# Fitting an antibody to an AlpA family regulatory protein

The binder covers a largely helical surface, mixing nonpolar and charged side chains, on an AlpA family phage regulatory protein from Polymorphobacter glacialis. All structures and binding changes here are computed, not measured.

Target: MNTAFDEGPRIYRAGQLYNVVGLKRNAIEQRMQQNDFPKPIILGPRSKGWLVHEVHSWLLERKAQRDATGQGHNPCPRPKARAG

Starting antibody Fv: VH: EVQLVESGAEVKKPGASVKVSCKASGYTFTLYFIHWVRQAPGQRLEWMGWITGGKGITKYSQKFQDRVTITRDTSASTAYMELSSLRSEDTAIYYCARLLPIIRLTGTFSVTLGLDYWGQGTLVTVSS VL: QSALTQPASVSGSPGQSITISCTGTSSNIGKYNSVSWFQQHPGKAPKLMLYDVSKRASGVSSRFSGSKSGNTASLTISGLQAEDEADYYCSSEAEGMAFVFGGGTKLTVL

Modelled complex:
Amino acid sequence: MNTAFDEGPRIYRAGQLYNVVGLKRNAIEQRMQQNDFPKPIILGPRSKGWLVHEVHSWLLERKAQRDATGQGHNPCPRPKARAG
Amino acid sequence: EVQLVESGAEVKKPGASVKVSCKASGYTFTLYFIHWVRQAPGQRLEWMGWITGGKGITKYSQKFQDRVTITRDTSASTAYMELSSLRSEDTAIYYCARLLPIIRLTGTFSVTLGLDYWGQGTLVTVSS
Amino acid sequence: QSALTQPASVSGSPGQSITISCTGTSSNIGKYNSVSWFQQHPGKAPKLMLYDVSKRASGVSSRFSGSKSGNTASLTISGLQAEDEADYYCSSEAEGMAFVFGGGTKLTVL
């Protein structure tokens, strides 16, 4: 065990994941393609899940960014504005 | 095993700066926050700030925000704390400690403060 | 940010139970369940004992327990042993993901 916290790793399955992060399947897939969301673990031939601590770290980095700047951070995948 | 290894002791003159390193091993550096906490001789622990391992977002204590800069190098799995304009009151042991950011989904959204692994501490002595 | 309030010292005899209090405000301990306790022996880094008010860190004896009521968290150590003699610090989350420590309590085992 590499932490003082929860016993062993826990997994979100796709249905749980969407509710936890408030994103739909396509949005999550786009973010994974852009290395902006944790990749799943393969649990079997047609079975995958996401490590809870990786999803929580991702969510808390976004909260930290909002709280550090006073504004929410939303890196939109649409054409980016060139604001310098 | 999880380890946080800090750089060696430093002796500095007033007005100088010091930069302490904290090399992490045994875990995925980008998933954790690194906190910096200091302790003057015979005194209480003081939180200085944290940095997220992934994006490098920082939060500083109001007391130190004008003089402290916390950075990290993900390729080296290392966090750094730089304190400028040193005074004799800054003589202290400086610790890094890691935090696994875990969300509690009951009531108030909160983050655990379980700083589970600590560096060995770096003594910084500020004298004229 | 004000430190959390702890008694400066507490003492007990081997085998007794003792309780260390940690009092904050409605903006930290009263609001968040992110309360931790750390043990520090002289010359050593702090060691996490409890987190999330009452959860023991891995390898920590069941003699250590924690609770919270209102703005006050408590660490209870039962069956005191000589090695429990140390400084104890509480900590809490505060607004904006800031953090705060208590002033520390020296536990003496007589």
């Amino acid at each position: 065990m590499n932490t003082a916290f929860d016993e062993g790793p826990r997994i979100y399955r796709a249905g749980q994941l969407y509710n936890v992060v408030g994103l739909k399947r396509n949005a999550i897939e786009q973010r994974m393609q852009q290395n902006d969301f944790p990749k799943p673990i393969i649990l079997g031939p047609r079975s995958k899940g996401w490590l809870v601590h990786e999803v929580h770290s991702w969510l808390l980095e976004r909260k930290a960014q909002r709280d550090a700047t006073g504004q929410g951070h939303n890196p939109c995948p649409r054409p980016k504005a060139r604001a310098g | 095993e999880v380890q946080l290894v800090e750089s060696g002791a430093e002796v500095k003159k007033p007005g100088a700066s010091v930069k302490v390193s904290c090399k992490a091993s045994g875990y995925t550096f980008t998933l954790y926050f690194i906190h910096w906490v200091r302790q003057a001789p015979g005194q209480r622990l003081e939180w200085m700030g944290w940095i997220t391992g992934g994006k490098g977002i920082t939060k500083y204590s109001q007391k130190f925000q004008d003089r402290v800069t916390i950075t990290r190098d993900t390729s080296a799995s290392t966090a750094y704390m730089e304190l400028s304009s040193l005074r004799s009151e800054d003589t202290a042991i400086y610790y890094c400690a890691r935090l696994l950011p875990i969300i509690r989904l009951t009531g108030t959204f909160s983050v655990t403060l379980g700083l589970d692994y600590w560096g060995q501490g770096t003594l910084v002595t500020v004298s004229s | 940010q004000s430190a959390l309030t702890q008694p400066a010292s507490v003492s007990g005899s081997p085998g007794q139970s003792i309780t260390i209090s940690c009092t904050g405000t409605s903006s930290n301990i009263g609001k968040y369940n992110s309360v931790s306790w750390f043990q520090q022996h002289p010359g050593k880094a702090p060691k996490l004992m409890l987190y999330d008010v009452s959860k023991r860190a891995s390898g920590v004896s069941s003699r250590f327990s924690g609770s919270k009521s209102g703005n006050t968290a408590s660490l209870t150590i039962s069956g005191l042993q000589a090695e429990d003699e140390a400084d104890y610090y509480c900590s809490s989350e505060a607004e904006g993901m800031a953090f705060v420590f208590g002033g520390g309590t020296k536990l003496t085992v007589l």

Binder residues are marked heavy or light, and unmarked residues belong to the target. Numbering is sequential along each chain. Each mutant is built from and compared with the baseline, the best design so far.

## Phenylalanine in place of heavy Ile57, leucine in place of heavy Gly114

Suppose these mutations are introduced. What happens to binding?

Prediction: Probably little change, so the baseline stays. The ring keeps isoleucine's contacts with Ala64 and Gln65 and adds Ala68 and Gln71, while leucine grazes Met1. However, the binder shifts and heavy Ile103 loses its backbone hydrogen bond to His56, perhaps offsetting the gains.

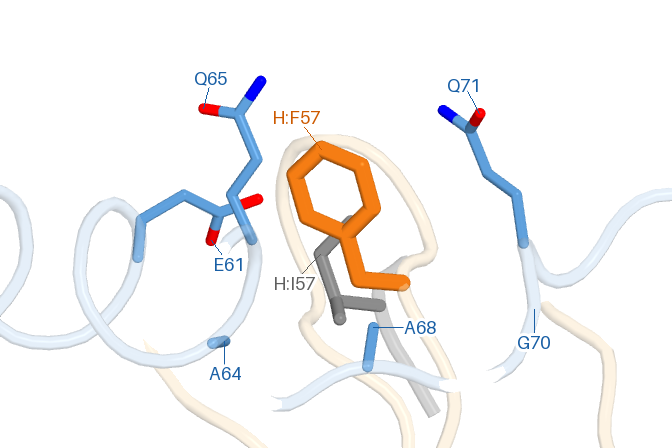
Phenylalanine (orange) in place of heavy Ile57 (gray), with target residues including Ala64, Gln65 and Ala68 in blue. Dashes in these pictures mark polar contacts in a single prediction; the description keeps to bonds found in a majority of the models.

## Leucine in place of heavy Lys55, proline in place of light Ala57

Is my colleague right that this mutant binds more poorly?

Prediction: No, binding is comparable, and the baseline stands. Leucine retains the Glu61 contacts, and proline only brushes Ala4. Removing lysine's charge sacrifices a salt bridge to Asp36 but may also relieve repulsion from Arg62.

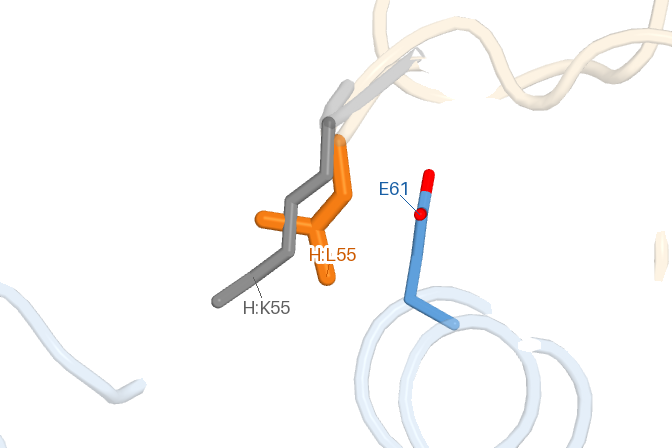
Leucine in place of heavy Lys55, with Glu61.

## Isoleucine in place of light Ser58

How would you describe the impact on binding?

Prediction: Negligible, most likely, so serine stays. Serine skims Met1 and Thr3, whereas isoleucine lies against Ala4, Phe5 and Asp6 and forms a backbone hydrogen bond with Ala4. The contacts do not explain the lack of gain.

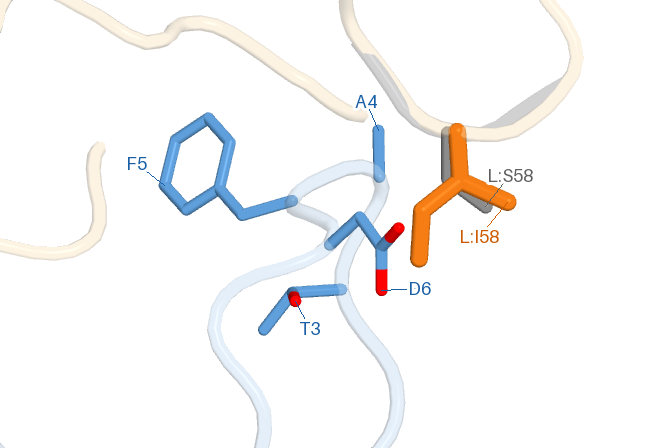
Isoleucine in place of light Ser58, with Ala4, Phe5 and Asp6.

## Arginine in place of heavy Gly54, methionine in place of light Ala57

How does this mutant compare with the baseline?

Prediction: It probably outperforms the baseline, and both mutations are kept. Glycine hardly reaches Glu61, but arginine's long, positive side chain forms salt bridges with Asp36 and Glu61. Light position 57 makes no lasting contact before or after. The charge pairing may contribute, although neither mutation is tested alone.

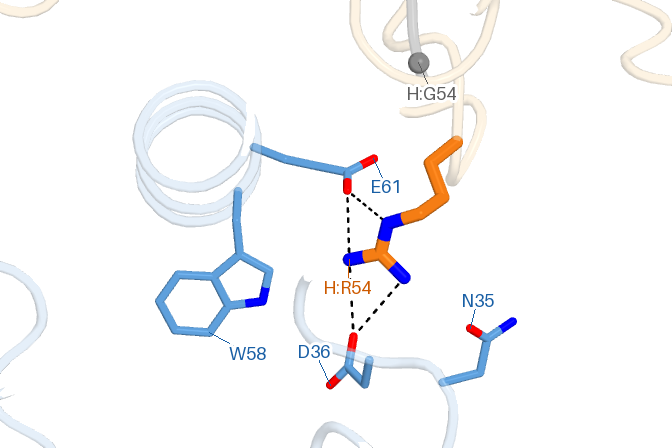
Arginine in place of heavy Gly54, with Asp36 and Glu61.

## Valine in place of heavy Ile103, alanine in place of light Gly96

How does predicted affinity change?

Prediction: It rises, and this mutant becomes the baseline. The smaller valine gives up Leu59 but holds His56 and Leu60. Alanine, with its added methyl, rests against Asp67, which glycine only grazes. As the binder shifts, heavy Lys59 and heavy Gln65 gain hydrogen bonds to Asp67 and Arg78, respectively. Either mutation could be responsible.

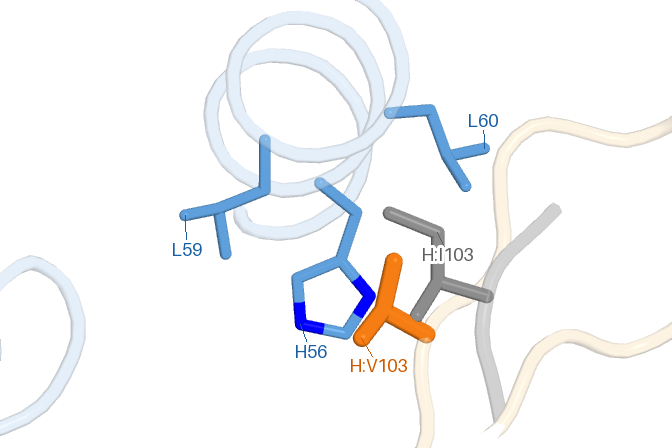
Valine in place of heavy Ile103, with His56, Leu59 and Leu60.

## Threonine in place of heavy Leu105, lysine in place of light Ser58

Suppose both mutations are made. How does binding respond?

Prediction: Probably very little, and neither is kept. Threonine preserves leucine's contact with Val20, perhaps through its methyl group. Lysine loosens serine's contact with Asn2, at no evident cost.

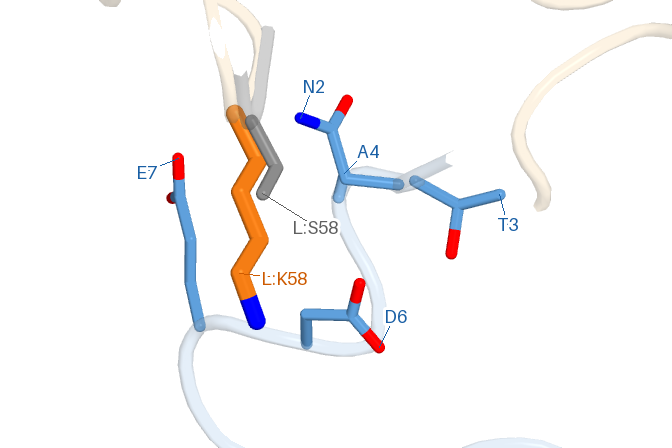
Lysine in place of light Ser58, with Asn2 and Asp6.

## Threonine in place of heavy Arg98, valine in place of heavy Leu105

My colleague expects weaker binding here. Do you agree?

Prediction: Yes, it weakens, so the baseline stays. The shorter valine loses Val20 and only skims Tyr12 and His56, and the hydrogen bonds to Asp67 and Arg78 disappear. Heavy position 98 has no stable target contact either way, but might influence the loop's shape.

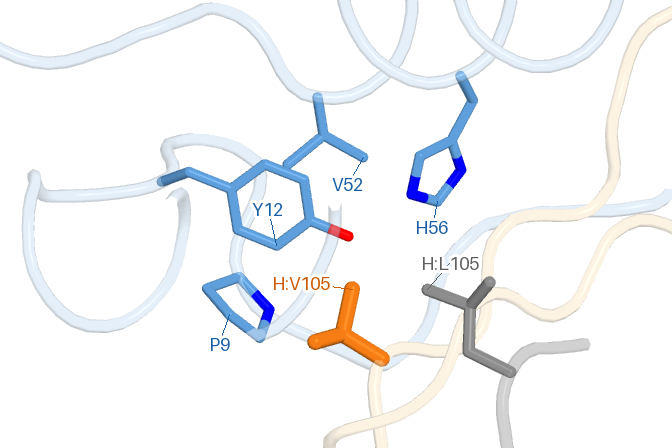
Valine in place of heavy Leu105, with Tyr12 and His56.

## Alanine in place of heavy Phe33, glutamine in place of heavy Asp116

What impact do these mutations have on binding?

Prediction: Strongly negative, most likely, and both are discarded. Phenylalanine covers Leu60 and Ala64, which alanine cannot reach. Glutamine adds only a glancing contact with Phe5. Lost hydrophobic packing is a plausible cause, although the two effects are not separated.

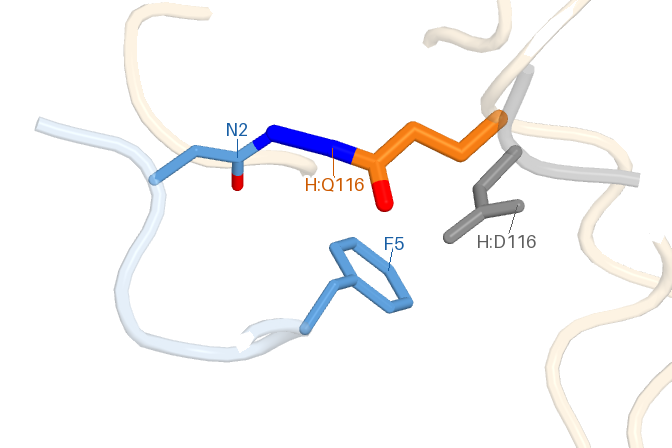
Glutamine in place of heavy Asp116, with Asn2 and Phe5.

## Phenylalanine in place of light Tyr51, asparagine in place of light Ser58

How does this pair fare against the baseline?

Prediction: It probably matches the baseline, which stays. Either ring meets Phe5, suggesting that tyrosine's hydroxyl is dispensable. Asparagine trades serine's Asn2 contact for a backbone hydrogen bond with Ala4.

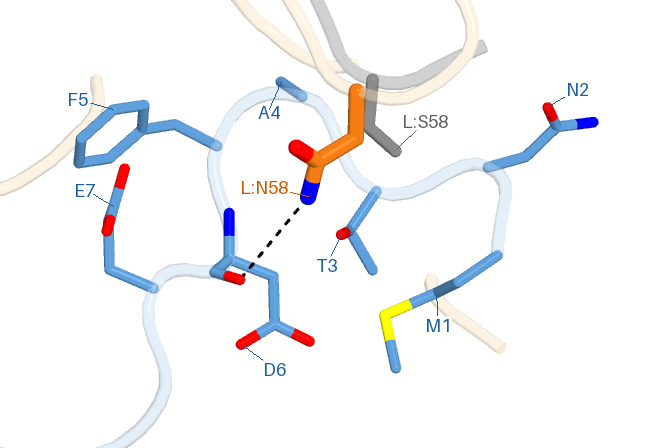
Asparagine in place of light Ser58, with Asn2 and Ala4.

## Proline in place of heavy Leu105, phenylalanine in place of heavy Asp116

What happens to predicted affinity?

Prediction: It falls, and neither mutation is kept. Proline loses Val20, and heavy Leu100 separates from Phe5 as the binder moves. Heavy position 116 remains off the target. Proline's constrained backbone may distort the loop, though phenylalanine could also act indirectly.

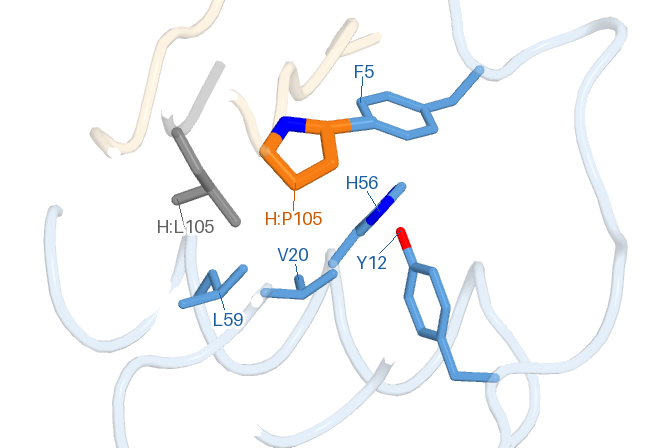
Proline in place of heavy Leu105, with Phe5, Tyr12 and Val20.

## Phenylalanine in place of heavy Trp50, glutamine in place of light Ser58

Suppose the binder carries this pair. What becomes of binding?

Prediction: Probably little change, leaving the baseline in place. The smaller ring still meets Ala64, so tryptophan's bulk seems unnecessary. Glutamine loses the Asn2 contact. Elsewhere, Glu61 exchanges its salt bridge with heavy Arg54 for a hydrogen bond with heavy Thr52.

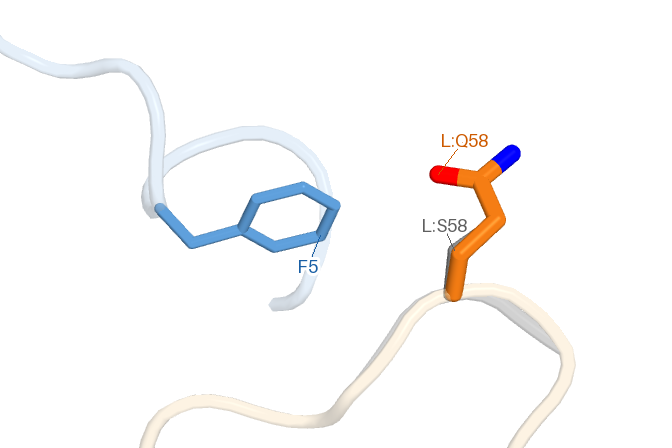
Glutamine in place of light Ser58, with Phe5.

## Arginine in place of heavy Leu31

Does this mutant bind more poorly, as my colleague thinks?

Prediction: Yes, it does, so leucine stays. Arginine preserves the backbone hydrogen bond to Ser57 but loses leucine's close fit against Glu54 and Ser57. No salt bridge to Glu54 forms, suggesting that shape matters more than charge here.

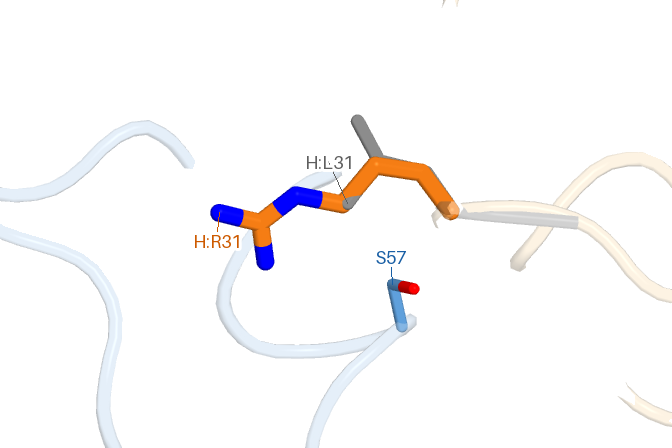
Arginine in place of heavy Leu31, with Ser57.

## Proline in place of heavy Arg54, leucine in place of heavy Arg98

How would you judge the effect on binding?

Prediction: Strongly negative, most likely, so the baseline stands. Proline still touches Glu61 but cannot form arginine's salt bridges, and its rigidity may strain the loop. Heavy position 98 again makes no lasting contact, yet could share the blame indirectly.

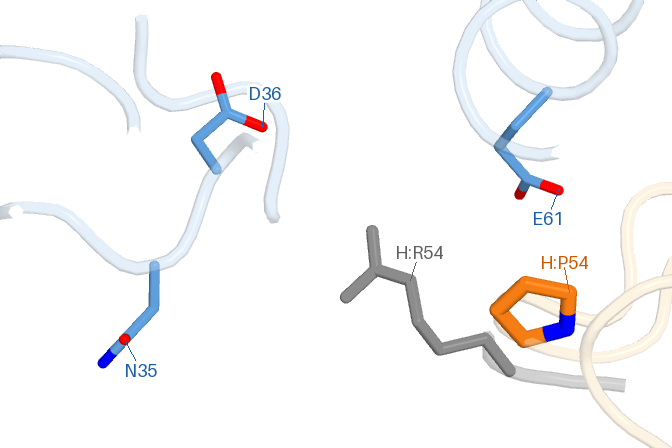
Proline in place of heavy Arg54, with Asp36 and Glu61.

## Asparagine in place of heavy Arg54, histidine in place of heavy Ile57

How does this mutant measure up?

Prediction: It probably matches the baseline and is not adopted. Asparagine loses the salt bridges to Asp36 and Glu61, while histidine keeps isoleucine's contacts with Ala64 and Gln65. Heavy Thr52 gains a hydrogen bond to Glu61, which may compensate. Those salt bridges therefore appear replaceable.

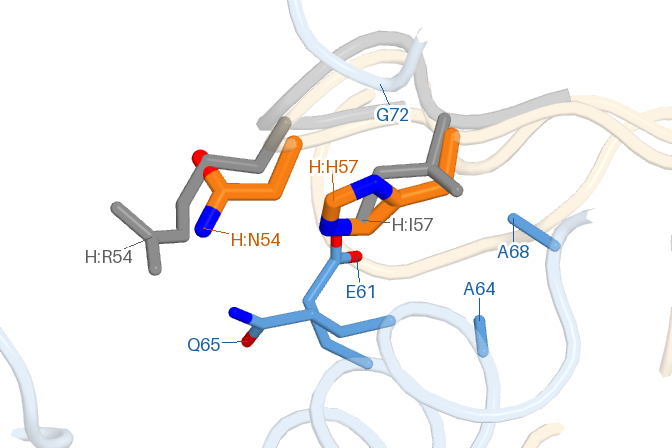
Asparagine in place of heavy Arg54 and histidine in place of heavy Ile57, with Glu61, Ala64 and Gln65.

## Phenylalanine in place of heavy Pro101

How does predicted affinity respond?

Prediction: It rises, and the mutation is kept. Proline contacts Ser57, whereas phenylalanine spreads across His53, His56, Ser57 and Leu60. This mutation is made alone, and the broad ring's fit along the helix plausibly outweighs the loss of heavy Val103's hydrogen bond to His56.

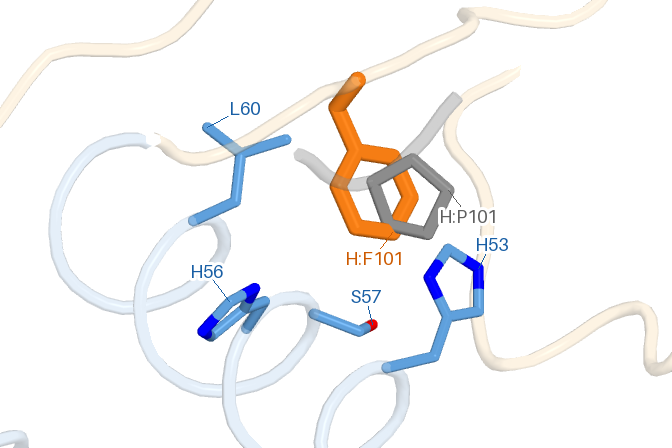
Phenylalanine in place of heavy Pro101, with His53, His56, Ser57 and Leu60.

## What this target wants

The best design is predicted to bind far better than the start. It carries heavy Arg54, Phe101 and Val103, with light Met57 and Ala96.

Final sequence: VH: EVQLVESGAEVKKPGASVKVSCKASGYTFTLYFIHWVRQAPGQRLEWMGWITGRKGITKYSQKFQDRVTITRDTSASTAYMELSSLRSEDTAIYYCARLLFIVRLTGTFSVTLGLDYWGQGTLVTVSS VL: QSALTQPASVSGSPGQSITISCTGTSSNIGKYNSVSWFQQHPGKAPKLMLYDVSKRMSGVSSRFSGSKSGNTASLTISGLQAEDEADYYCSSEAEAMAFVFGGGTKLTVL

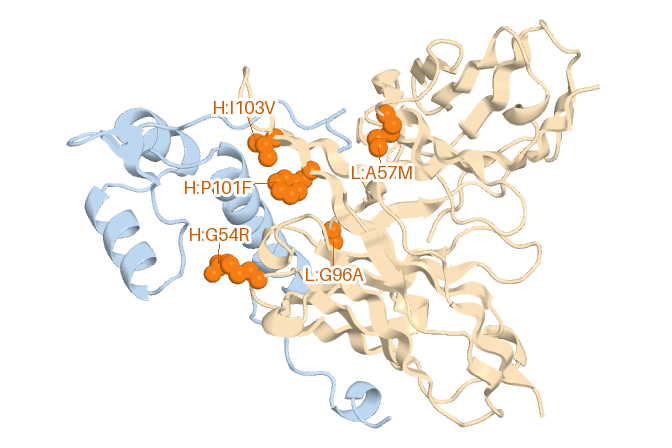
The final complex, with the target pale blue, the binder pale orange and the mutated side chains as orange spheres.

The predictions favor nonpolar coverage of the helix from His53 to Asp67. The clearest evidence supports phenylalanine at heavy 101 and leucine at heavy 31. Paired mutations also suggest an aromatic ring at heavy 33, compact side chains at heavy 103 and light 96, and a residue at heavy 105 that reaches Val20. Beside Asp36 and Glu61, arginine suits heavy 54, although polar asparagine is tolerated alongside histidine at heavy 57.

The predictions argue against arginine at heavy 31. They also caution against proline at heavy 54 or 105 and against replacing heavy Arg98 or heavy Asp116, though these are only tested in pairs. Varying light 58, beside the target's N-terminus, brings no predicted gain.